The binder, an antibody Fv, covers a largely helical surface of a bacterial UPF0175 family protein, where leucines lie among acidic and basic side chains and a short loop links neighbouring helices.

Target: MPLVVSDELLLSLGMSEAEIRLELAFLLFERGRCSLARASRFAGVSRLRFQKLLADRGIPIHYGTEEFRQDLKHLNEVGLI

Starting design: VH: QVQLQESGPGLVAPSQSLSITCTVSGFSLTSYHVNWVRQPPGKGLEWLGMISSSGTTAYNSALKSRLSISKDNSKSQVFLKMNSLHTDDTARYYCAREFLKSLDYWGQGTTLTVSS VL: DIVLTQSPASLSASVGETVTITCRASGNIGRILAWYQQKQGKSPQLLVYYASILEDGVPSRFSGSGSGTQYSLKINSLQPDDFGSYYCQHPDFNQSTFGGGTKLEIK

Predicted complex (target, then binder):
């Protein structure tokens, strides 16, 4: 069942649906529940814009665990580690 | 490609009513707010009002009694109506998409001349 | 209602100069402030939102700053393409307001 946000709640928050999606994307990214790429795509904004907004909010732009593991795998495959 | 395009009558007599249509593409009217802004010749920008993604409206308090904003989500159209036109209402009229407390995409605008 | 006062109303500058345009709010607006550029005969274009975040594609010589009631747009190393009018805006639930504008002209 999809998440539905009532018109009354949107009005009281002063937010569009697009803005709610962005806030949810920030929450999911900050909690480590999705990658930067997936969060920005869900929010419908560029990765660059998403990174700028994270920085403005003081949310660390961390190198995700999956990105880190992929980099380690690539380094190992090419013999640098 | 987000686009907005205004269309209106161009020339209208005083005391009559204006109807301008903003046709949007590249985004859904159920996901973003749309604002109306006008600019008299040689003057600055004046906010007229907005319609939210959920269909709620707000208006410039100085003009509220004469303005009505509505939309048709299925046609991707936003409508501005203004009654009791004065020559002071001569301006270029814009619609613009709102995202993150800013107007990130604007139409080209349409000129309304109110002439007696 | 919030009133925005832009200064200066007009400004002449040469290519290569650095200019600063200010926007003062009648009350604390919490960095909810956008800047727009309007070239003659064109629609306004978003430059900055949330006081300091550059819109994608805007050159880095533009920067926004401020907090509370005082906000600025700074343009480093002016280019010929930067001449035109600049507006600040504060959106609000019931009222969105624009500053009066600043016309930036070639000296």
């Amino acid at each position: 069942m999809p998440l539905v946000v009532s018109d009354e709640l949107l009005l009281s928050l002063g937010m569009s649906e697009a803005e709610i999606r962005l806030e949810l994307a920030f929450l999911l990214f900050e909690r480590g529940r999705c990658s930067l790429a997936r969060a920005s795509r869900f929010a419908g904004v560029s990765r660059l814009r998403f990174q700028k907004l994270l920085a403005d909010r003081g949310i660390p732009i961390h190198y995700g665990t999956e990105e880190f593991r992929q980099d380690l795998k690539h380094l190992n495959e090419v013999g640098l580690i | 490609q987000v686009q907005l395009q205004e269309s209106g009558p161009g020339l209208v007599a005083p005391s009559q009513s204006l109807s301008i249509t903003c046709t949007v593409s590249g985004f859904s009217l159920t996901s973003y707010h749309v604002n109306w802004v006008r600019q008299p010749p040689g003057k600055g920008l004046e906010w007229l009002g907005m319609i939210s993604s959920s269909g709620t409206t707000a208006y410039n308090s100085a003009l509220k009694s004469r303005l009505s904003i509505s939309k048709d989500n299925s046609k991707s159209q936003v409508f501005l109506k203004m009654n009791s036109l004065h020559t002071d209402d001569t301006a270029r009229y814009y619609c613009a998409r709102e995202f993150l407390k800013s107007l990130d995409y604007w139409g080209q605008g349409t000129t309304l001349t109110v002439s007696s | 209602d919030i009133v925005l006062t832009q200064s200066p109303a007009s400004l002449s500058a040469s290519v290569g100069e650095t200019v600063t345009i200010t926007c003062r709010a009648s009350g604390n607006i919490g960095r909810i402030l956008a800047w727009y550029q309007q070239k003659q005969g064109k629609s306004p274009q978003l430059l900055v939102y949330y006081a300091s975040i550059l819109e994608d594609g805007v050159p880095s010589r533009f920067s926004g700053s401020g907090s509370g009631t005082q906000y600025s747009l700074k343009i480093n190393s002016l280019q010929p393409d930067d001449f035109g009018s600049y507006y600040c805006q504060h959106p609000d639930f019931n009222q969105s307001t624009f500053g009066g504008g600043t016309k930036l002209e070639i000296k």

The structures here are all computed, and each effect on binding is a judgement drawn from a model of the interface, with nothing measured. Binder residues carry the prefix VH or VL and are numbered sequentially along each chain; residues without a prefix belong to the target.

At the start, VH lies against D7, L11 and the stretch from S16 to E19, while VL reaches G14, R49, K52, L53 and D56. Each design is made from the template, the best design so far, and compared with it.

## Design 1: VH 30, 32 and 100

What happens with VH T30N, Y32W and L100R?

Result: The trio is predicted to impair binding. In the template, VH T30 grazes E17, VH Y32 rests against A18, and VH L100 meets L22 and L53 while its backbone hydrogen-bonds to E19. Arginine may suit those leucines poorly, but the model cannot place the variant reliably, so the cause stays open.

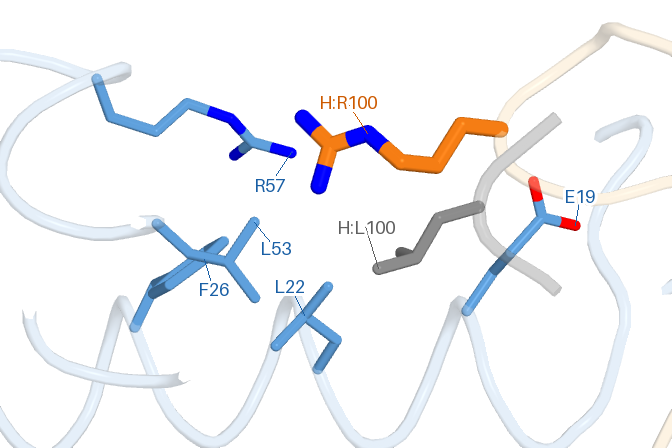
VH L100R near E19, L22 and L53, with the old side chain gray, the new one orange and target residues blue. Dashes in these pictures mark polar contacts in a single prediction; only those that persist from model to model count as bonds in the text.

## Design 2: VH 31 and VL 55

How do VH S31R and VL E55W fare?

Result: The modelled interface deteriorates. VH S31 hydrogen-bonds to E17 and, backbone to backbone, to A18, while VL E55 forms a salt bridge with R49. Tryptophan cannot supply that negative charge, a plausible cost, though no dependable pose emerges.

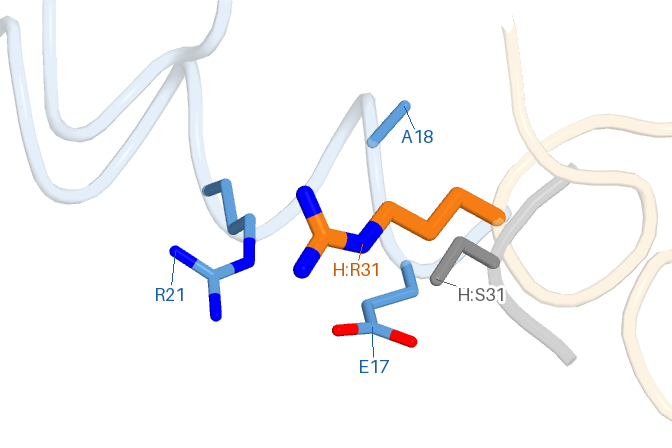
VH S31R beside E17, A18 and R21.

## Design 3: VH 32 and 53

What about VH Y32T with S53V?

Result: This design is less likely to bind, by the model. The original side chains lie against A18 and S16, respectively. Threonine offers less surface than tyrosine, and valine lacks serine's hydroxyl; either might matter, as the variant's placement is uncertain.

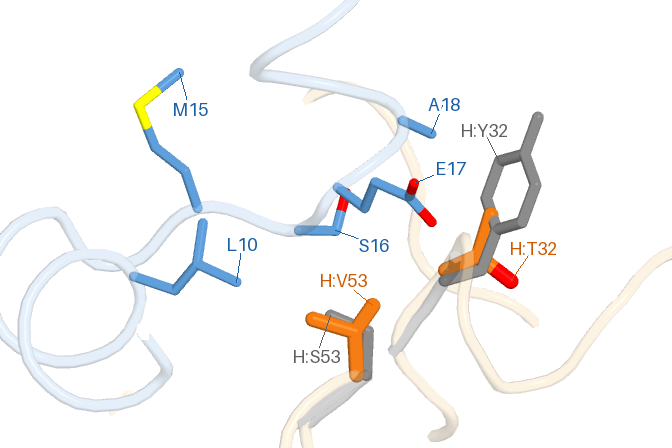
VH Y32T and S53V near S16 and A18, laid onto the template's pose.

## Design 4: VH 98, 99 and 101

What follows from VH E98R, F99D and K101F, all in CDR-H3?

Result: The combination is predicted to boost binding and becomes the template. VH E98 sat near the like charge of E19; arginine now forms a salt bridge with it. VH F99 lay against A18, E19 and V45, whereas aspartate pairs with R49. VH K101 only brushed G14 and E19, while phenylalanine nestles against M15 and E19 and hydrogen-bonds to E19 through its backbone.

The pose shifts: VH S31 and Y32 lose their hold on E17 and A18, VH T56 gains a hydrogen bond to D7, and VH L100 reaches A18. Better charge matching probably helps, though no single mutation can take the credit.

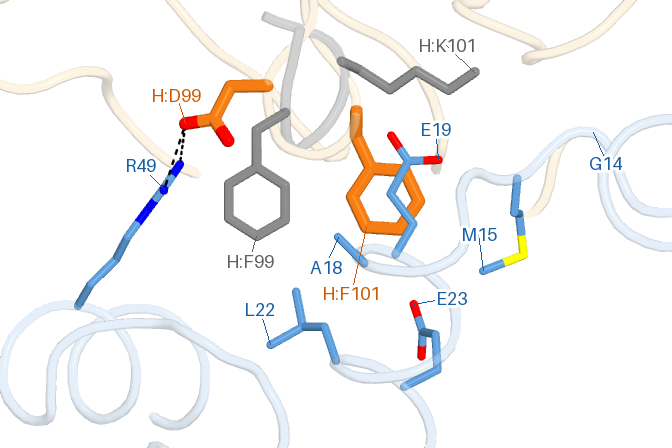
VH F99D and K101F with M15, E19 and R49.

## Design 5: VH 56 and 100

Where do VH T56N and L100Y lead?

Result: They are predicted to diminish binding sharply. VH T56 hydrogen-bonds to D7 and touches L11, and VH L100 fits against A18 and E19. Asparagine is less suited to a leucine neighbour and tyrosine may need too much room, but there is no reliable pose to check.

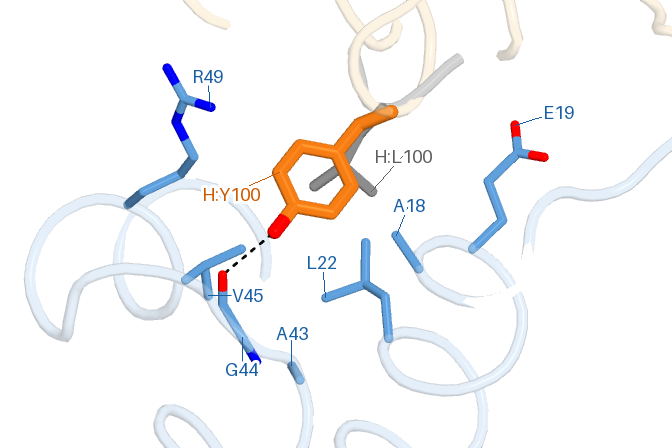
VH L100Y near A18, E19, L22 and R49.

## Design 6: VH 98 and 100

What do VH R98Y and L100N do together?

Result: The modelled interface deteriorates badly, and the binder finds no convincing position. Tyrosine cannot reproduce the salt bridge to E19, and asparagine puts a polar amide where leucine met A18 and E19. Both are plausible costs.

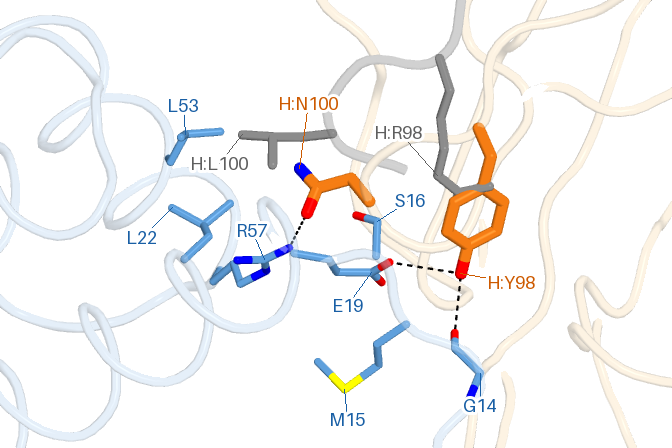
VH L100N and R98Y near M15, E19 and L22.

## Design 7: VH 98 and 99

How does the model respond to VH R98E and D99Y?

Result: The pair is predicted to be strongly deleterious. Glutamate brings a negative charge back to the position that paired with E19, and tyrosine removes the charge that paired with R49. Losing those salt bridges is a likely explanation, although the new pose is unresolved.

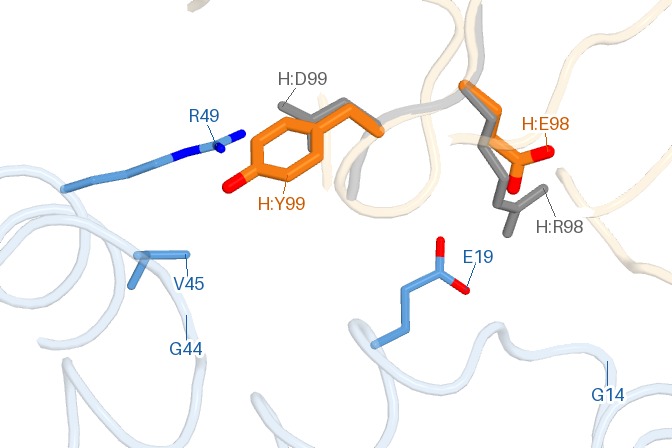
VH D99Y and R98E near E19 and R49, laid onto the template's pose.

## Design 8: VL 53 and 93

What comes of VL I53M and F93L?

Result: The modelled interface improves, and both mutations enter the template. Methionine keeps isoleucine's contacts with K52, L53 and D56. Leucine keeps phenylalanine's with L10, L11, G14 and M15, including the backbone hydrogen bond to G14, but gives up S16. VH H33 and VL D92 also ease away from S16 and G14, respectively. These hydrophobic shapes may fit more comfortably, but the contacts alone do not explain the gain.

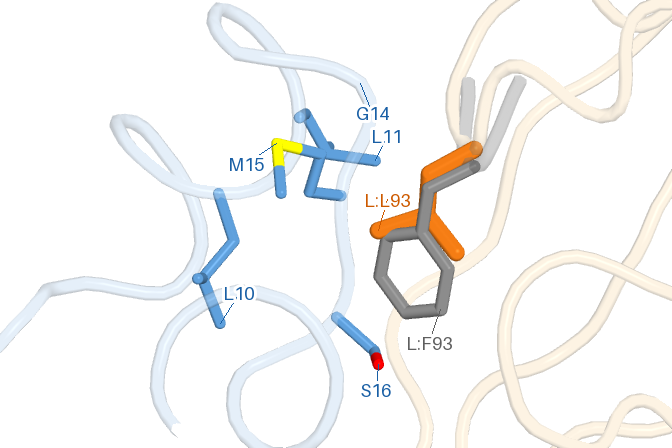
VL F93L against L10, L11, G14, M15 and S16.

## Design 9: VL 49 and 53

How about VL Y49Q with M53K?

Result: By the model, this design is far less likely to bind. The framework residue VL Y49 hydrogen-bonds to R49, and VL M53 lies across K52, L53 and D56. Glutamine may fall short of R49, and lysine could be repelled by K52 despite the nearby D56. The pose is too uncertain to tell.

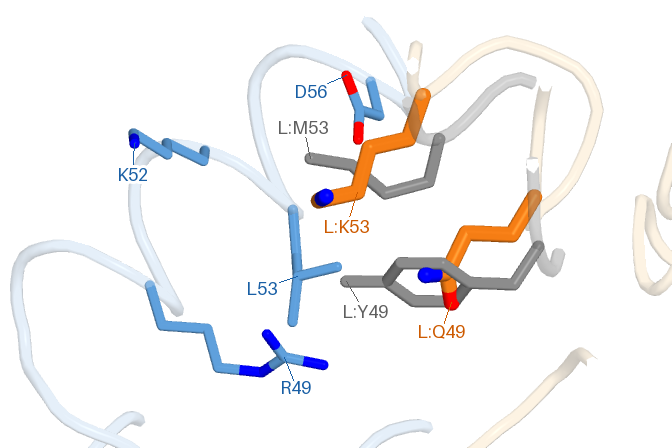
VL M53K and Y49Q facing R49, K52, L53 and D56.

## Design 10: VH 100 and 101, VL 92

What is the effect of VH L100W, VH F101W and VL D92N?

Result: Predicted binding is greatly impaired, with no trustworthy placement. VL D92 only skims L13 and G14, whereas VH L100 and F101 sit against A18, E19 and M15. Adjacent tryptophans may crowd that surface.

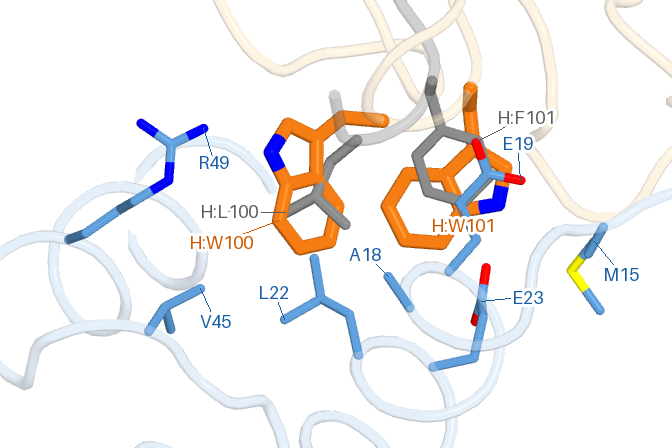
VH L100W and F101W near M15, A18, E19 and L22.

## Design 11: VH 98 and VL 52

What happens with VH R98H and VL S52E?

Result: The modelled interface deteriorates severely, leaving the pose in doubt. Histidine, shorter than arginine and mostly uncharged, is probably a poor partner for E19. Glutamate replaces a serine that hydrogen-bonds to D56 and could set acid against acid.

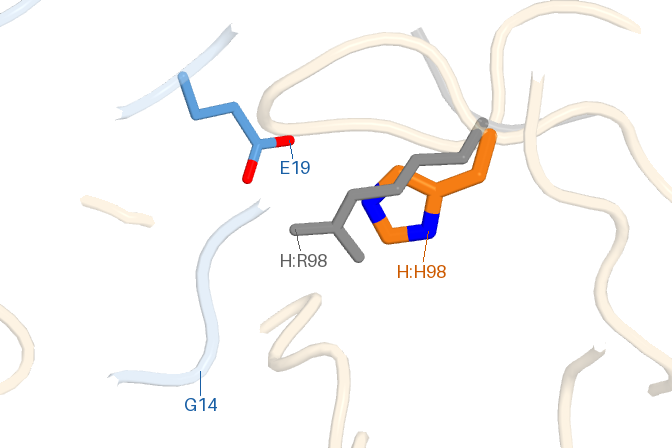
VH R98H near G14 and E19, laid onto the template's pose.

## Design 12: VL 31 and 49

How do VL R31Y and Y49N fare?

Result: They are predicted to diminish binding. VL R31 forms a salt bridge with D56, albeit near the like charge of R57, and VL Y49 hydrogen-bonds to R49. Neither replacement keeps a lasting contact. VL M53 also loses K52, and the hydrogen bond from VL S52 moves to the backbone of D56. VH L100 gains L22, apparently too little to compensate.

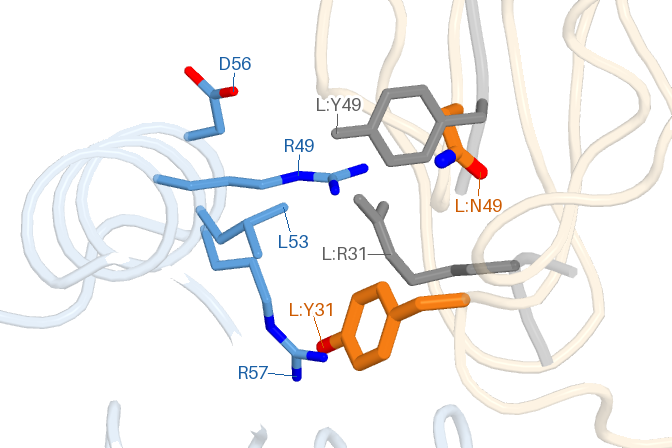
VL R31Y and Y49N near R49, D56 and R57.

## Design 13: VH 100 and 101, VL 49

What about VH L100F, VH F101L and VL Y49G?

Result: This set is predicted to be highly deleterious. The VH mutations swap the ring and the branched chain that meet M15, A18 and E19, while glycine removes the side chain that hydrogen-bonds to R49. Without a credible pose, altered shape and the missing bond remain equally possible causes.

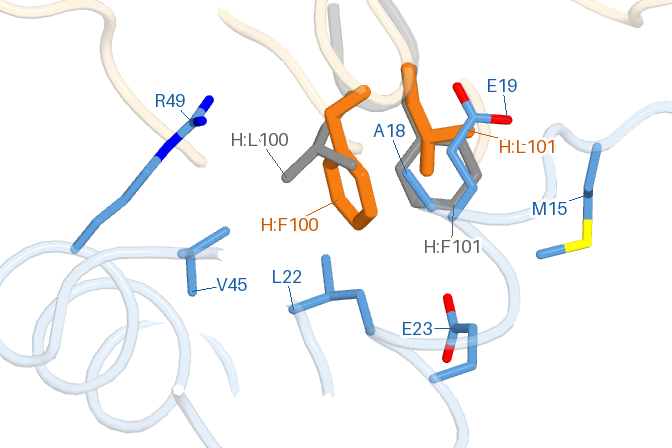
VH L100F and F101L near M15, A18 and E19, laid onto the template's pose.

## Design 14: VH 33 and 56

Where do VH H33N and T56L lead?

Result: This design is more likely to bind, by the model, and takes over as template. At VH 33, asparagine grazes S16 just as histidine did. At VH 56, threonine hydrogen-bonded to D7 and touched L11; leucine spreads across D7, L10 and L11. VH S54 loses its bond to D7 and VL L93 loses L11, while VL D92 gains G14. Covering the target's leucines may be worth more than exposed hydrogen bonds, though VH T56L is not tested alone.

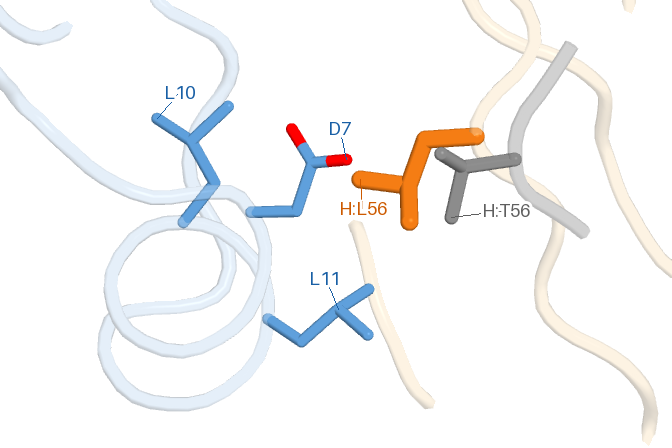
VH T56L beside D7, L10 and L11.

## Design 15: VL 32 and 33

What do VL I32R and L33F do?

Result: The pair is predicted to improve binding and is carried forward. Neither original residue has a consistent target contact. Arginine now hydrogen-bonds to the backbone of L13, a task suited to its long reach and donor groups. Phenylalanine stays out of contact, so the new bond is the visible explanation, but an indirect effect remains possible.

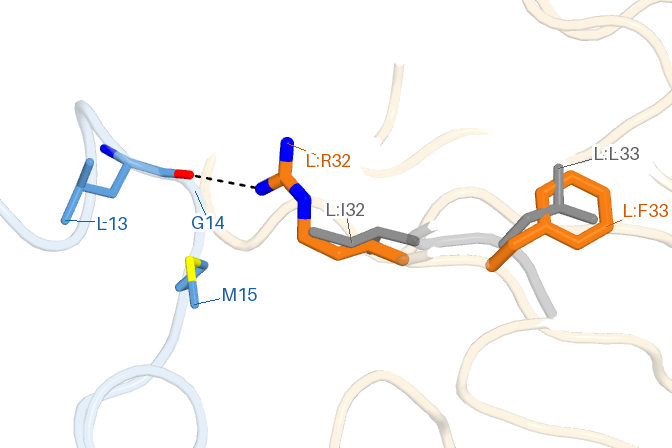
VL I32R and L33F near L13, G14 and M15.

## Design 16: VL 31, 92 and 93

What follows from VL R31K, D92V and L93V?

Result: The modelled interface deteriorates markedly. Lysine is still positive, yet fails to keep the salt bridge to D56. VL V92 sits more firmly on G14 than aspartate did. VL V93 retains G14 and M15 but trades L10 for S16, and VH L56 and L100 lose L10 and R49, respectively. New hydrogen bonds, VH S54 to D7 and VL N94 to the L11 backbone, apparently cannot offset the losses.

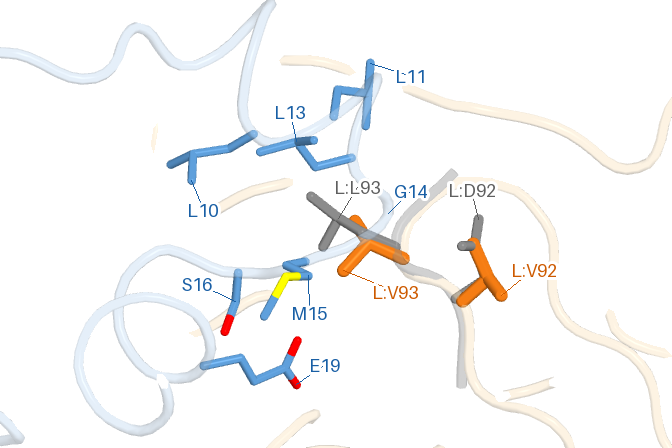
VL L93V and D92V near L10, G14, M15 and S16.

## Design 17: VL 93 and 94

How does the model respond to VL L93Q and N94Y?

Result: Binding is predicted to fall steeply. Glutamine keeps the backbone bond to G14 but exchanges L10 for S16. Tyrosine extends asparagine's contact with L11 to L10 and G14, while VH L56 loses L10 and L11 and VH L100 loses R49. The ring may be displacing a better-fitting leucine.

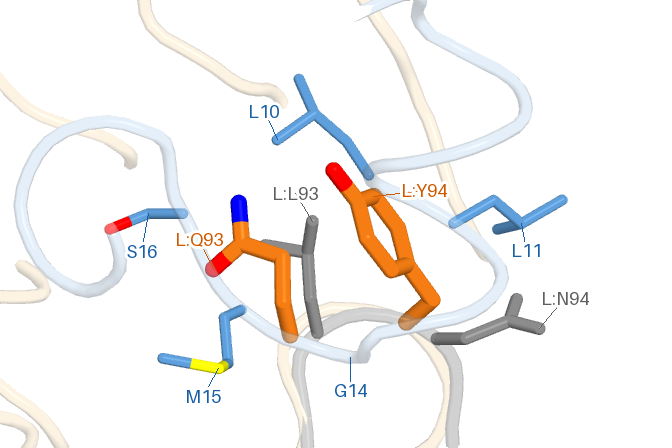
VL L93Q and N94Y near L10, L11 and G14.

## Design 18: VL 32, 92 and 93

What comes of VL R32N, D92Y and L93I?

Result: The model makes binding much less likely. Asparagine loses arginine's bond to the L13 backbone and merely brushes G14, against which VL Y92 now rests. Isoleucine keeps leucine's contacts and adds L11, and VL N94 bonds to the L11 backbone. As in designs 16 and 17, however, VH L56 loses L10, suggesting that changes around CDR-L3 can disturb the neighbouring VH loop.

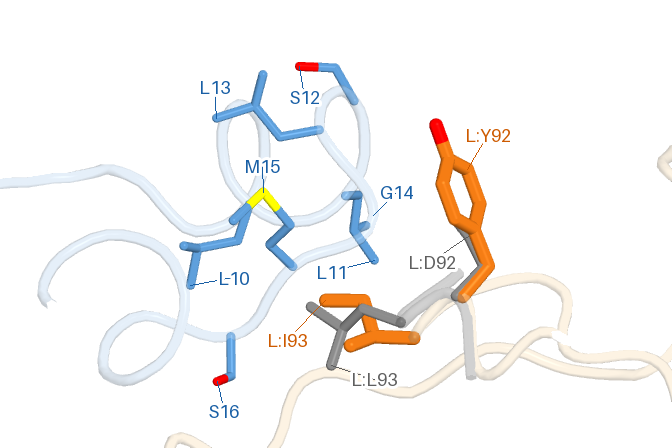
VL L93I and D92Y near L10, L11, G14 and M15.

## What this target wants

Design 15 is the best overall, carrying VH H33N, T56L, E98R, F99D and K101F with VL I32R, L33F, I53M and F93L. It is predicted to bind far better than the start, although its modelled interface is only moderately confident.

Final design: VH: QVQLQESGPGLVAPSQSLSITCTVSGFSLTSYNVNWVRQPPGKGLEWLGMISSSGLTAYNSALKSRLSISKDNSKSQVFLKMNSLHTDDTARYYCARRDLFSLDYWGQGTTLTVSS VL: DIVLTQSPASLSASVGETVTITCRASGNIGRRFAWYQQKQGKSPQLLVYYASMLEDGVPSRFSGSGSGTQYSLKINSLQPDDFGSYYCQHPDLNQSTFGGGTKLEIK

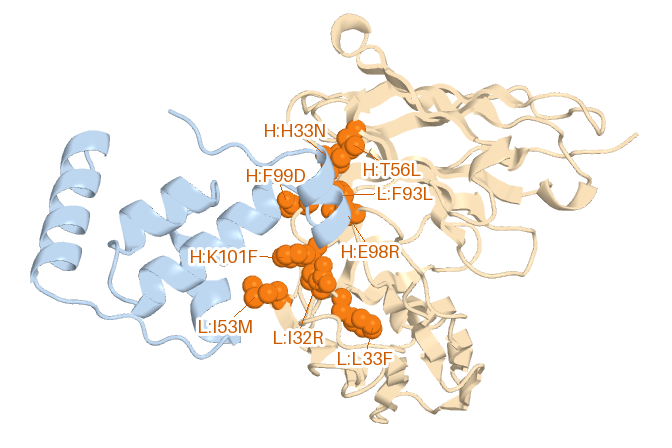
The final complex, with the target pale blue, the binder pale orange and side chains that differ from the start as orange spheres.

Because mutations always came in groups, each positional preference is an inference. The predictions favor matched charges: arginine at VH 98 for E19, aspartate at VH 99 for R49, and arginine at VL 31 for D56.

They also favor hydrophobic side chains of the right shape. Leucines at VH 56 and VL 93 cover L10, L11 and M15 between them, and the backbone of VL 93 bonds to G14. VH L100 meets A18, E19, L22 and R49, VH F101 meets M15 and E19, and VL M53 spans K52, L53 and D56.

Hydrogen bonds complete the interface: VL R32 to the L13 backbone, VL Y49 to R49, VL S52 to D56, and VL Y50, never varied, to E23 and R57.

The predictions argue against acids facing E19 or D56, aromatic or polar replacements for VH L100, shorter side chains at VL 49, and CDR-L3 changes that draw VH L56 away from L10.